Student: I'd like to understand the surface this binder covers. The target is the bacterial RNA-binding protein KhpA, and the binder is a 93-residue minibinder. Here are the two starting sequences.
Target: MEQLITTIAKAIVDHPDEVKVNREEKKGEIVYTLSVHQDDIGKVIGKQGRIAKAIRTVVYAAASGKSMRVTLKIND
Starting binder, our first parent sequence: SNAKVDAAEEFFELLEEEFGGEYSEKRAEKFFEVFSLIFSQMTLKELRELRDKIADKLAKPGPKSKTIRGIVAKALAQAIAAKEELGEDEDDQ

Folding the sequences together gives this model.
Amino acid sequence: MEQLITTIAKAIVDHPDEVKVNREEKKGEIVYTLSVHQDDIGKVIGKQGRIAKAIRTVVYAAASGKSMRVTLKIND
Amino acid sequence: SNAKVDAAEEFFELLEEEFGGEYSEKRAEKFFEVFSLIFSQMTLKELRELRDKIADKLAKPGPKSKTIRGIVAKALAQAIAAKEELGEDEDDQ
């Protein structure tokens, strides 16, 4: 999961070596937090949040069928 | 329908809408890696279903190797071909 999120983010941003994914497990939930360079935040969100939606759509489908809920946060 | 197929289709459509221009070769190679990774997580059945689902969108005149449409067309074809040729020997990769 982290690799999928990292690979997508690195393709979009101008500072790929600043891409970080943090995994936290909460009660019944796994939360991934994507962090990118300050100058790349707009690229990851996209106009009207469209890029963030695209990333979440792929990530949530990859997690479908798992017993735990997965949430992707973008640290903006 | 299959959640992975539906998500891959939506991802392609949103990226094409947002990044519908032509990319530099370096950026195009990175997006090719993205779609190759997504497709590597799908079965041959799912990949064929996706191909059939988006065939009209990929068949539009002049797909370029440096557009999302051209990148997806290439990555999807390569993923299907690889699984057809090496599926018996690569299922433990």
């Amino acid at each position: 999961m982290e690799q999928l999120i990292t690979t997508i983010a690195k393709a979009i941003v101008d500072h790929p070596d600043e891409v970080k994914v943090n995994r936290e497990e909460k009660k019944g939930e796994i939360v991934y937090t994507l962090s990118v360079h300050q100058d790349d935040i707009g690229k990851v969100i996209g106009k009207q949040g469209r890029i963030a939606k695209a990333i979440r759509t792929v990530v949530y489908a990859a997690a479908s069928g798992k017993s735990m809920r997965v949430t992707l946060k973008i640290n903006d | 329908s299959n959640a992975k197929v539906d998500a891959a289709e939506e991802f392609f459509e949103l990226l094409e809408e947002e990044f519908g221009g032509e990319y530099s070769e370096k950026r195009a190679e990175k997006f090719f890696e993205v779609f190759s990774l997504i497709f590597s997580q799908m079965t041959l059945k799912e990949l064929r279903e996706l191909r059939d689902k988006i065939a009209d969108k990929l068949a539009k005149p002049g797909p370029k190797s440096k557009t999302i449409r051209g990148i997806v067309a290439k990555a999807l074809a390569q993923a299907i071909a690889a699984k057809e040729e090496l599926g018996e020997d690569e299922d433990d990769q």
What does the covered surface look like?

Tutor: It is mostly helical, with a greasy strip edged by charge. The target's Leu4, Ile8, Ala11, Ile12, Ala54 and Val58 offer nonpolar contact, while Lys10, Lys43, Arg50 and Lys53 bring positive charge and Asp14 a negative one. The binder lays its first two helices across this strip. Phe11 on helix 1 reaches the target's Ile8, Ala54 and Val58, and Phe31 on helix 2 reaches Ala11 and Ile12. The structures are computed models, and every effect on binding we discuss is a computational prediction from an interface score, not an experimental measurement.

Student: The first step is a single mutation, Leu37Gly. Leu37 is on helix 2 and rests against the target's Leu4. What happens?

Tutor: The mutant is far inferior by the score, so the parent sequence stays. The model no longer places residue 37 reliably against the target. Glycine has no side chain to offer Leu4, and that lost nonpolar contact probably explains much of the drop.

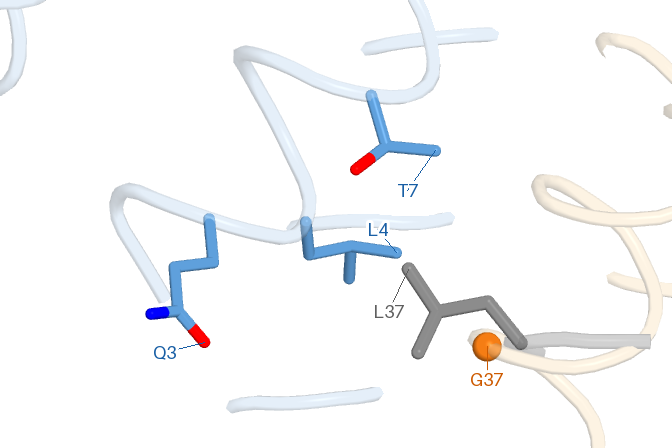
Close-up of Leu37Gly, with the old side chain in gray, the new one in orange and the target's Gln3, Leu4 and Thr7 in blue. The close-ups each come from a single predicted structure, whose polar contacts are dashed; some don't hold up in repeat predictions, and the text doesn't count them.

Student: Next come Arg27Lys and Lys30Asn together, both on helix 2. Arg27 hydrogen-bonds to the backbone of the target's Ala11 and forms a salt bridge with Asp14. Lys30 lies against Ala11.

Tutor: The pair is predicted to destabilize the complex, and the parent is kept. Lys27 only grazes Ala11, with neither the hydrogen bond nor the salt bridge, while Asn30 still touches Ala11. The lost polar contacts at 27 are a likely cause, but the step cannot separate the two mutations.

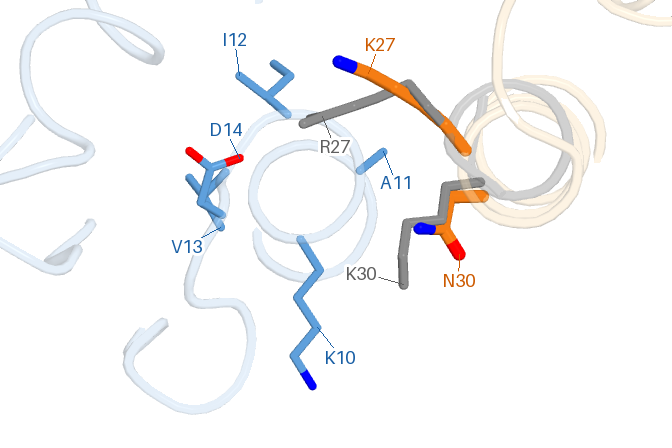
Close-up of Arg27Lys and Lys30Asn near the target's Lys10, Ala11, Ile12, Val13 and Asp14.

Student: Now position 30 alone: Lys30Arg. The charge stays positive, and the old lysine touches only Ala11.

Tutor: This one ranks higher, and it becomes the new parent sequence. Arg30 reaches the target's Lys10, Ala11 and Pro16, and Leu37 picks up Gln3. Since Arg30 sits near the like-charged Lys10, attraction between charges is an unlikely reason; the larger side chain's wider contact is a better guess.

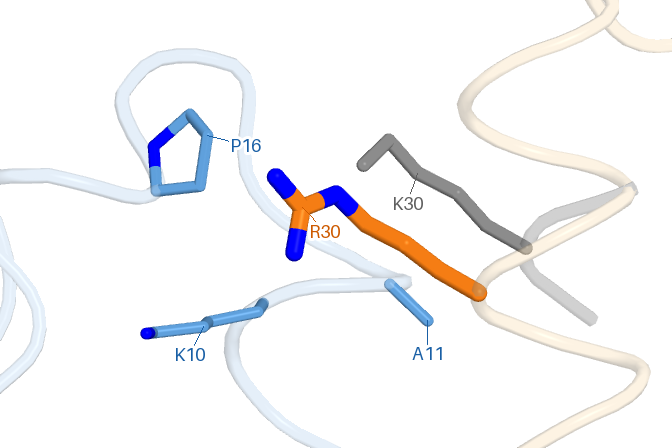
Close-up of Lys30Arg beside the target's Lys10, Ala11 and Pro16.

Student: The following step changes four helix 2 residues: Arg27Gln, Arg30Asn, Phe31Ile and Phe32Tyr. Arg27 holds the backbone of Ala11 and Val13 and pairs with Asp14. Arg30 has the contacts you just listed, Phe31 covers Ala11 and Ile12, and Phe32 has no steady target contact.

Tutor: Predicted binding is much weaker, so the parent stands. None of the four new residues gets a dependable placement. The set removes two positive charges and an aromatic ring from the interface, which plausibly hurts, though no single mutation can be blamed.

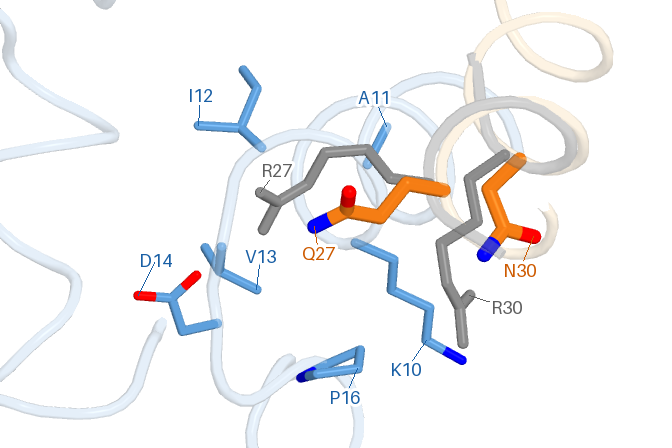
Close-up of Arg30Asn and Arg27Gln, laid onto the earlier design's pose, with the target's Lys10, Ala11, Ile12, Val13, Asp14 and Pro16.

Student: Over to helix 1, with Ala7Gln and Glu17Gln. Ala7 nestles against the target's Thr57 and Val58, and Glu17 forms a salt bridge with Arg50.

Tutor: The double mutant is predicted to bind far worse, and the parent is unchanged. Gln7 makes only marginal contact with Thr57 and Ala61, and Gln17 is just as tenuous at Arg50. Glutamine is uncharged, so it cannot keep the salt bridge; how much each mutation costs is unresolved.

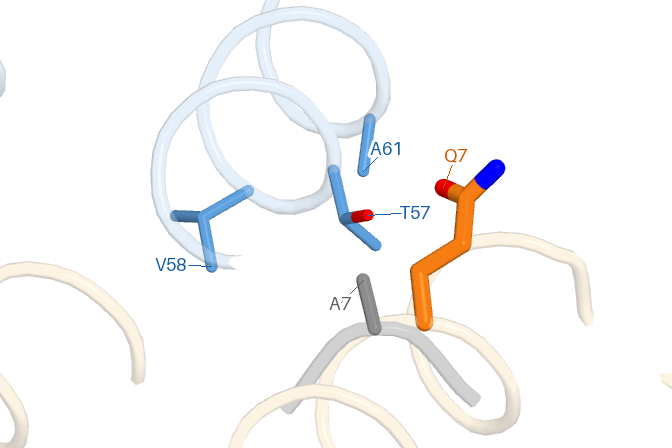
Close-up of Ala7Gln near the target's Thr57, Val58 and Ala61.

Student: Then two aromatic residues change at once, Phe11Tyr and Phe31Ile. Phe11 touches Ile8, Ala54 and Val58; Phe31 touches Ala11 and Ile12.

Tutor: By the score the result is greatly inferior, and the parent remains. Neither new side chain is placed with confidence. Tyrosine brings a polar hydroxyl to a nonpolar patch, and isoleucine gives up a ring; either could contribute, and this step does not say which.

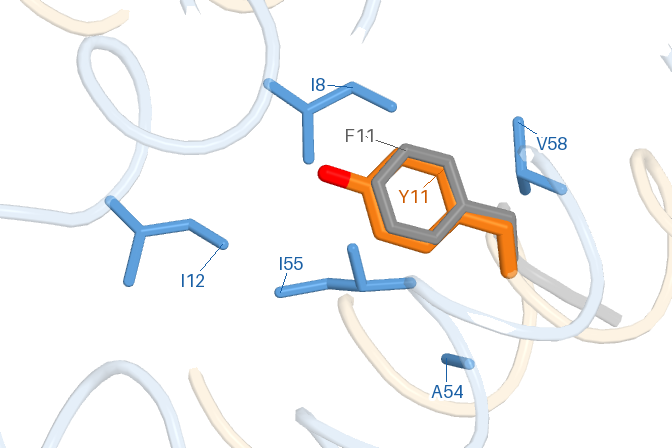
Close-up of Phe11Tyr near the target's Ile8, Ile12, Ala54, Ile55 and Val58.

Student: What about Ala3Glu with Tyr23Leu? Ala3, near the start of helix 1, makes slight contact with the target's Ala61. Tyr23 is in a loop, with no steady contact.

Tutor: The pair is predicted to stabilize the complex, so both mutations are carried forward. Glu3 brushes Ala61 and now Ser64, Leu23 still touches nothing steadily, and Phe19 loses Ile51. Glu3 may gain from a polar neighbour in Ser64, but the contacts are too slight to explain the improvement fully.

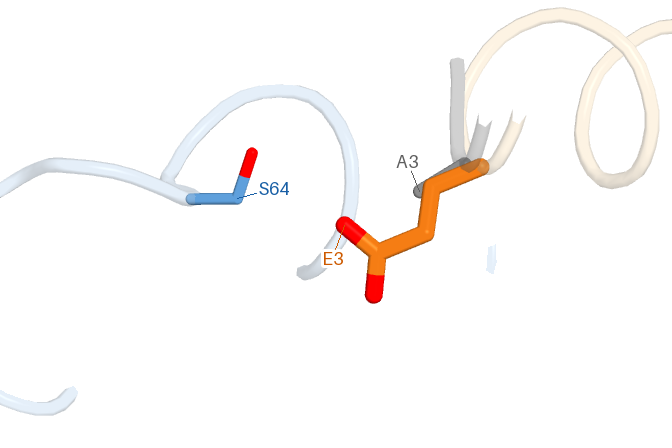
Close-up of Ala3Glu beside the target's Ser64.

Student: Gly20Pro is next, by itself. Gly20 is in the loop after helix 1 and has no steady target contact.

Tutor: The score hardly moves, and the parent is retained. Pro20 doesn't touch the target either. Glu18 gains a salt bridge with Arg50, yet that brings no visible benefit.

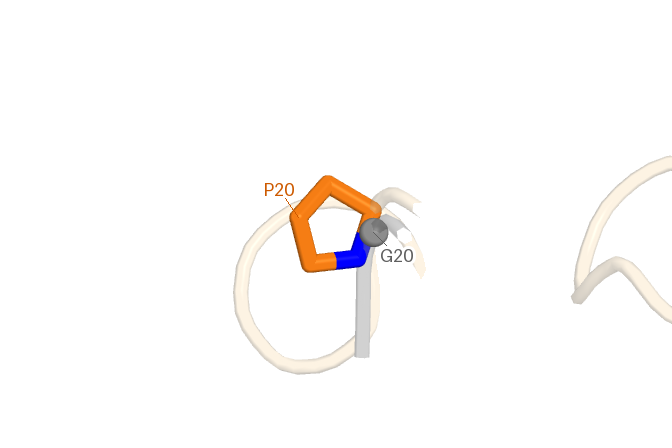
Close-up of Gly20Pro, with no target residue near enough to be drawn.

Student: Now Leu14Ala and Glu33Asp. Leu14, on helix 1, lies against the target's Arg50 and Ile51; Glu33, on helix 2, lies against Thr7. Both side chains get smaller.

Tutor: Predicted binding is stronger, and this double mutant becomes the parent sequence. Ala14 keeps Arg50 but not Ile51, and Asp33 has only a faint contact with Thr7. Elsewhere, Glu3 settles against Ala61 and Leu15 against Ile12. Perhaps the smaller side chains let neighbours sit closer, but the pair shares the credit.

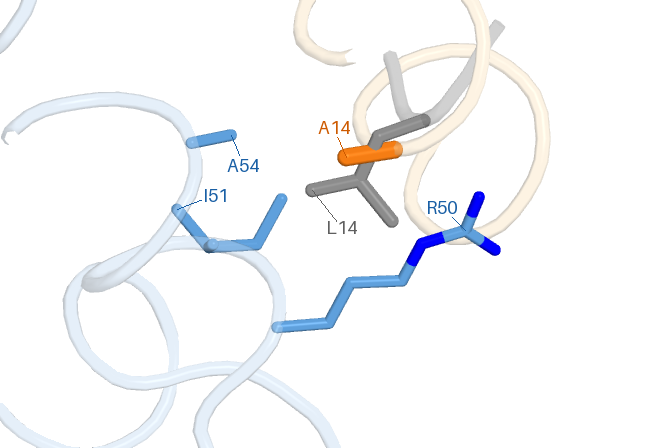
Close-up of Leu14Ala near the target's Arg50, Ile51 and Ala54.

Student: The next step joins Gln41Asn, at the far end of helix 2, to Lys66Ala in a loop. Gln41 skims the target's Leu4 and Ala62, and Lys66 has no steady contact.

Tutor: The two designs are level by the score, so the parent stays. Asn41 gives up the slight contacts and Ala66 makes none. Contacts that faint probably contributed little.

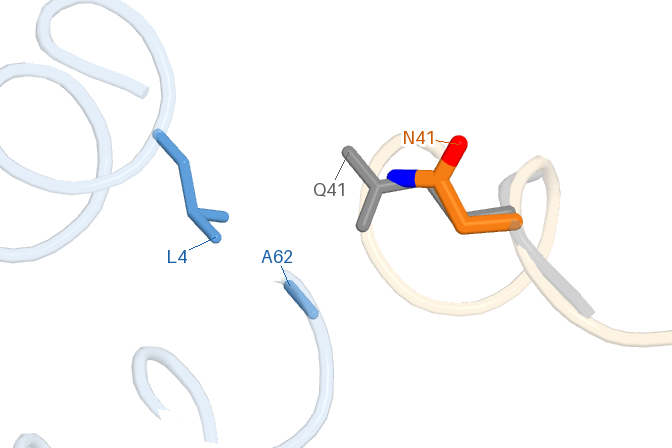
Close-up of Gln41Asn near the target's Leu4 and Ala62.

Student: Glu46Gln, alone on helix 3, removes a negative charge. Does Glu46 meet the target?

Tutor: Not steadily, and neither does Gln46. Predicted binding is essentially unchanged, and the parent is kept. The likely reason is simply that this residue lies away from the interface.

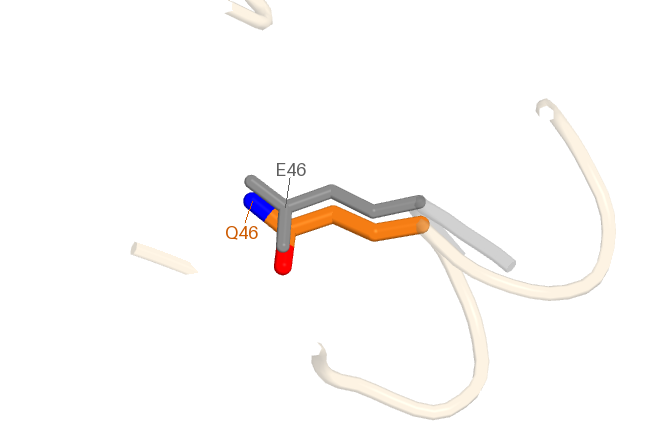
Close-up of Glu46Gln, with no target residue near enough to be drawn.

Student: Gln41Asn returns, this time with Lys64Glu. Gln41 still has its slight touch on Leu4 and Ala62, while the loop residue Lys64 has no steady contact. Does reversing a charge matter there?

Tutor: Not noticeably: the mutant ranks about equal to the parent, which stays in place. Asn41 again loses its faint contacts, and Glu64 meets nothing on the target, so its charge probably has no close partner to help or offend.

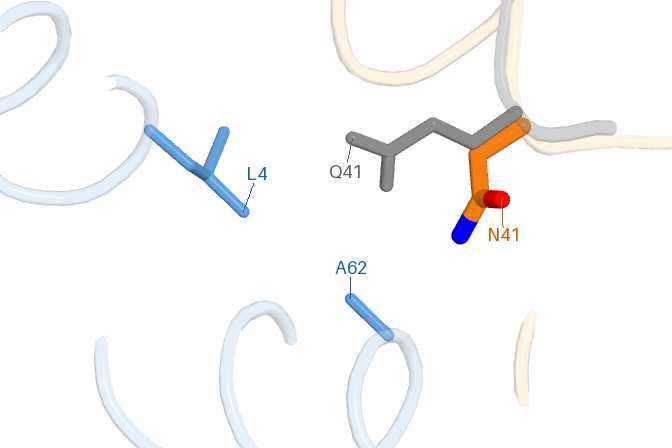
Close-up of Gln41Asn, here paired with Lys64Glu, near the target's Leu4 and Ala62.

Student: Back to helix 2 for Arg30Asn plus Ile38Leu. Arg30 spans Lys10, Ala11 and Pro16, and Ile38 rests against the target's Val58.

Tutor: The combination ranks lower, and the parent holds. Asn30 keeps only Ala11, and Leu38 has just a weak touch on Val58. The shorter asparagine covers less surface, a probable part of the loss, though Leu38 may share in it.

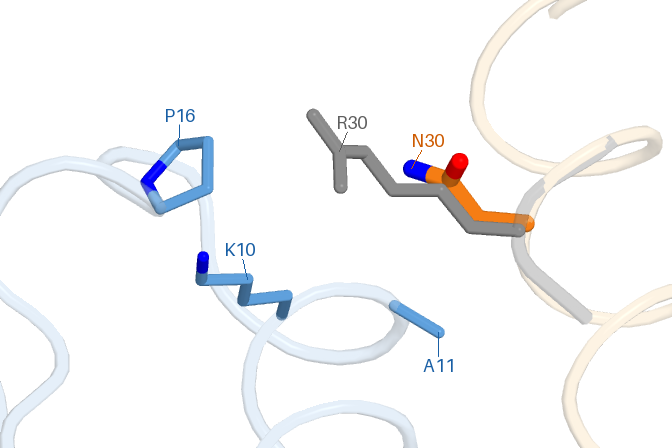
Close-up of Arg30Asn near the target's Lys10, Ala11 and Pro16.

Student: Four mutations follow: Ala7Glu, Leu15Met, Glu17Ser and Gln41Ala. Ala7 touches Thr57 and Val58, Leu15 touches Ile12, Glu17 pairs with Arg50, and Gln41 has its marginal contacts.

Tutor: The set is predicted to bind worse, so the parent is unchanged. Glu7 keeps Thr57 but loses Val58, Met15 adds Ile51 to Ile12, Ser17 has a hydrogen bond to Arg50 in place of the salt bridge, and Ala41 touches nothing. Glu10 gains a salt bridge with Lys53, while Glu3 loses Ala61 and Phe31 loses Ile12. A charge at 7 facing nonpolar Val58 may be one problem among several.

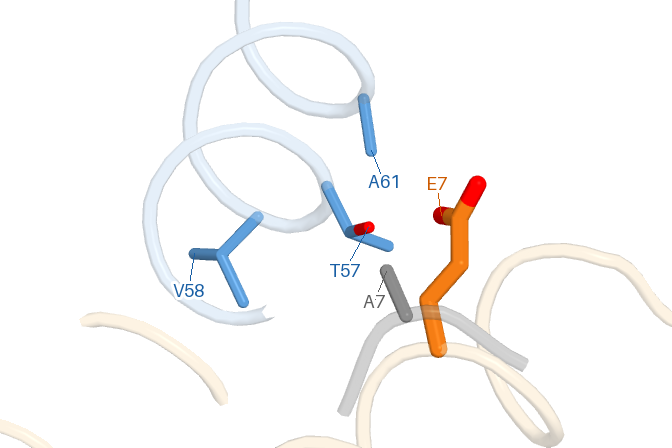
Close-up of Ala7Glu near the target's Thr57, Val58 and Ala61.

Student: And with big aromatics, Ala7Tyr and Phe31Trp? The old residues touch Thr57 and Val58, and Ala11 and Ile12.

Tutor: This pair is far inferior by the score, and the parent stays. Tyr7 meets Thr57 and Ala61 but not Val58. Trp31 keeps both contacts and even adds a hydrogen bond to the backbone of Ala11. Meanwhile Glu3 loses Ala61 and Leu15 loses Ile12. Added bulk may disturb the neighbouring fit, but the step can't say at which position.

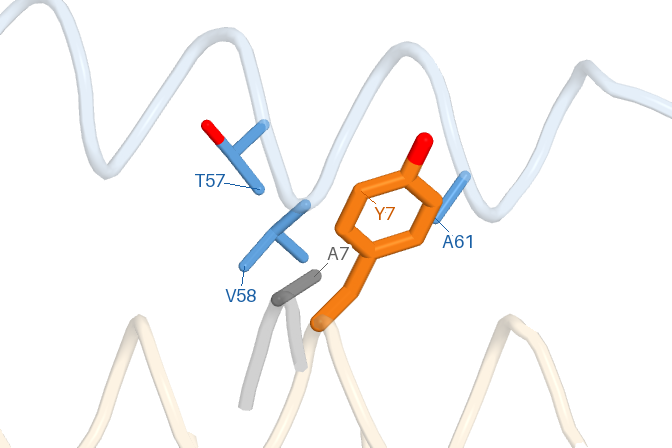
Close-up of Ala7Tyr near the target's Thr57, Val58 and Ala61.

Student: Two charge-preserving mutations on helix 1 come next: Lys4Arg, where lysine lies along Ala61, and Glu17Asp, where glutamate pairs with Arg50.

Tutor: The score shows no real difference, and the parent is kept. Arg4 still lies along Ala61, and Asp17 still forms the salt bridge with Arg50. Keeping the charges, and with them the contacts, probably accounts for the even result.

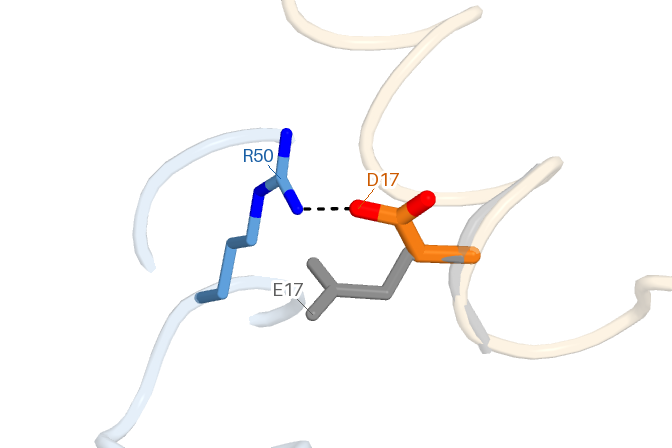
Close-up of Glu17Asp beside the target's Arg50.

Student: Phe11Tyr is now tried alone. Phe11 still sits against Ile8, Ala54 and Val58.

Tutor: On its own it is predicted to destabilize the complex, so phenylalanine stays in the parent. Tyr11 touches the same three residues, and Leu37 even gains Thr7, though Leu15 loses Ile12. The added hydroxyl on a nonpolar surface is the likeliest culprit.

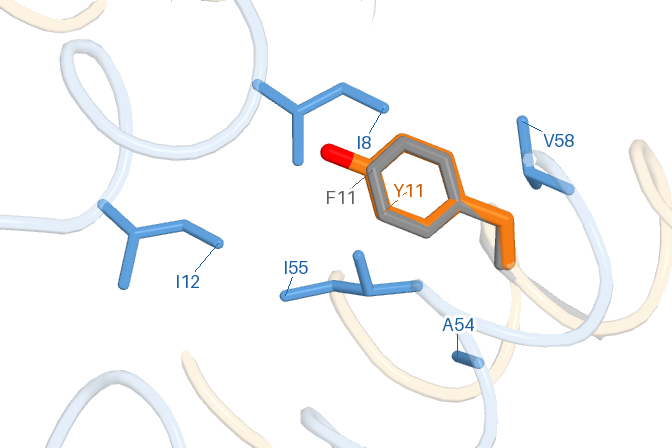
Close-up of Phe11Tyr as a single mutation, near the target's Ile8, Ile12, Ala54, Ile55 and Val58.

Student: Another group of four: Glu3Leu, Glu18Met, Phe19Trp and Arg30Tyr. Glu3 touches Ala61 and hydrogen-bonds to Ser64, Glu18 touches Ile51, Phe19 touches Ile12, and Arg30 spans Lys10, Ala11 and Pro16.

Tutor: Predicted binding is weaker, and the parent remains. Leu3 has only slight contact with Ala61 and Ser64. Met18 adds Lys43 to Ile51, while Trp19 and Tyr30 keep the old contacts, and Leu15 loses Ile12. Leucine cannot hydrogen-bond through its side chain, which may cost something at Ser64; the rest can't be apportioned.

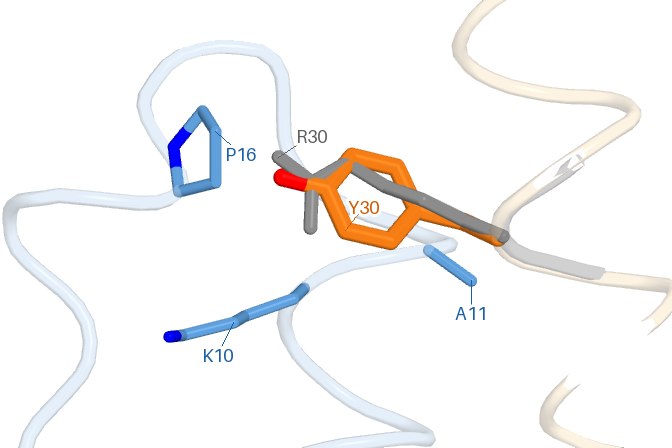
Close-up of Arg30Tyr near the target's Lys10, Ala11 and Pro16.

Student: The next step combines Glu10Leu, Leu15Met, Glu16Ala and Gln41Asn. Glu10 forms a salt bridge with Arg50, Leu15 touches Ile12, Glu16 has no steady contact, and Gln41 has its faint ones.

Tutor: The quadruple mutant is superior by the score and becomes the parent sequence. Leu10 rests against Ala54, Met15 reaches both Ile12 and Ile51, and neither Ala16 nor Asn41 has a steady contact. Ala14 loses Arg50 and Phe31 loses Ile12. More nonpolar contact from helix 1 is a reasonable explanation, but the credit belongs to the group.

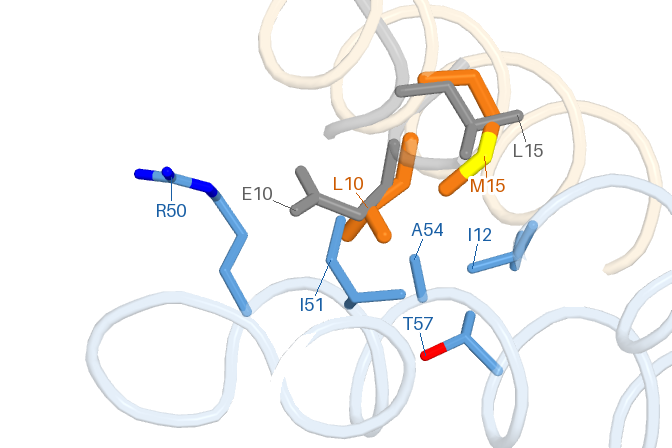
Close-up of Leu15Met and Glu10Leu near the target's Ile12, Arg50, Ile51, Ala54 and Thr57.

Student: So which design stands at the end?

Tutor: That last one. It is predicted to bind far better than the starting design, and its modelled interface is confident.
Best design: SNEKVDAAELFFEAMAEEFGGELSEKRAERFFDVFSLIFSNMTLKELRELRDKIADKLAKPGPKSKTIRGIVAKALAQAIAAKEELGEDEDDQ

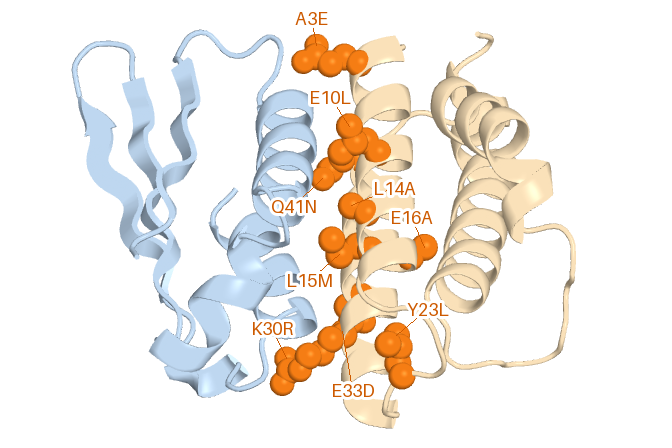
The whole complex, with the target in pale blue, the binder in pale orange and the side chains that differ from the start as orange spheres.

Student: What, then, does this target want from a binder?

Tutor: The predictions favor nonpolar side chains facing its greasy strip. Phe11 is the clearest case, because tyrosine alone lowers the score, and Leu37 matters because glycine there is very costly. Phe31 looks important too: isoleucine and tryptophan both appear only in much weaker designs, though always with other mutations. Ile38 is less certain, as leucine was tried only alongside Asn30.

At 30, arginine is favored over lysine by a clean single mutation, and asparagine and tyrosine appear only in lower-ranked groups. Arg27 is best kept for Asp14 and the nearby backbone, with the caution that its replacements never came alone. Position 17 seems to need a negative charge for Arg50: aspartate does as well as glutamate, while glutamine and serine occur only in weaker combinations. Position 7 seems to want small alanine, since glutamine, glutamate and tyrosine all accompany losses.

Glu3, Ala14, Leu10 and Met15 belong to improved groups, so their individual value is unproven, and Met15 also appears in a weaker one. Positions 20 and 46 tolerate the single changes tried, and 41, 64 and 66 look similarly permissive. The things to avoid, then, are polar groups added against the nonpolar strip, lost side chains at its contact points, and lost charge opposite Arg50 or Asp14. A new contact alone is no guarantee of a better score.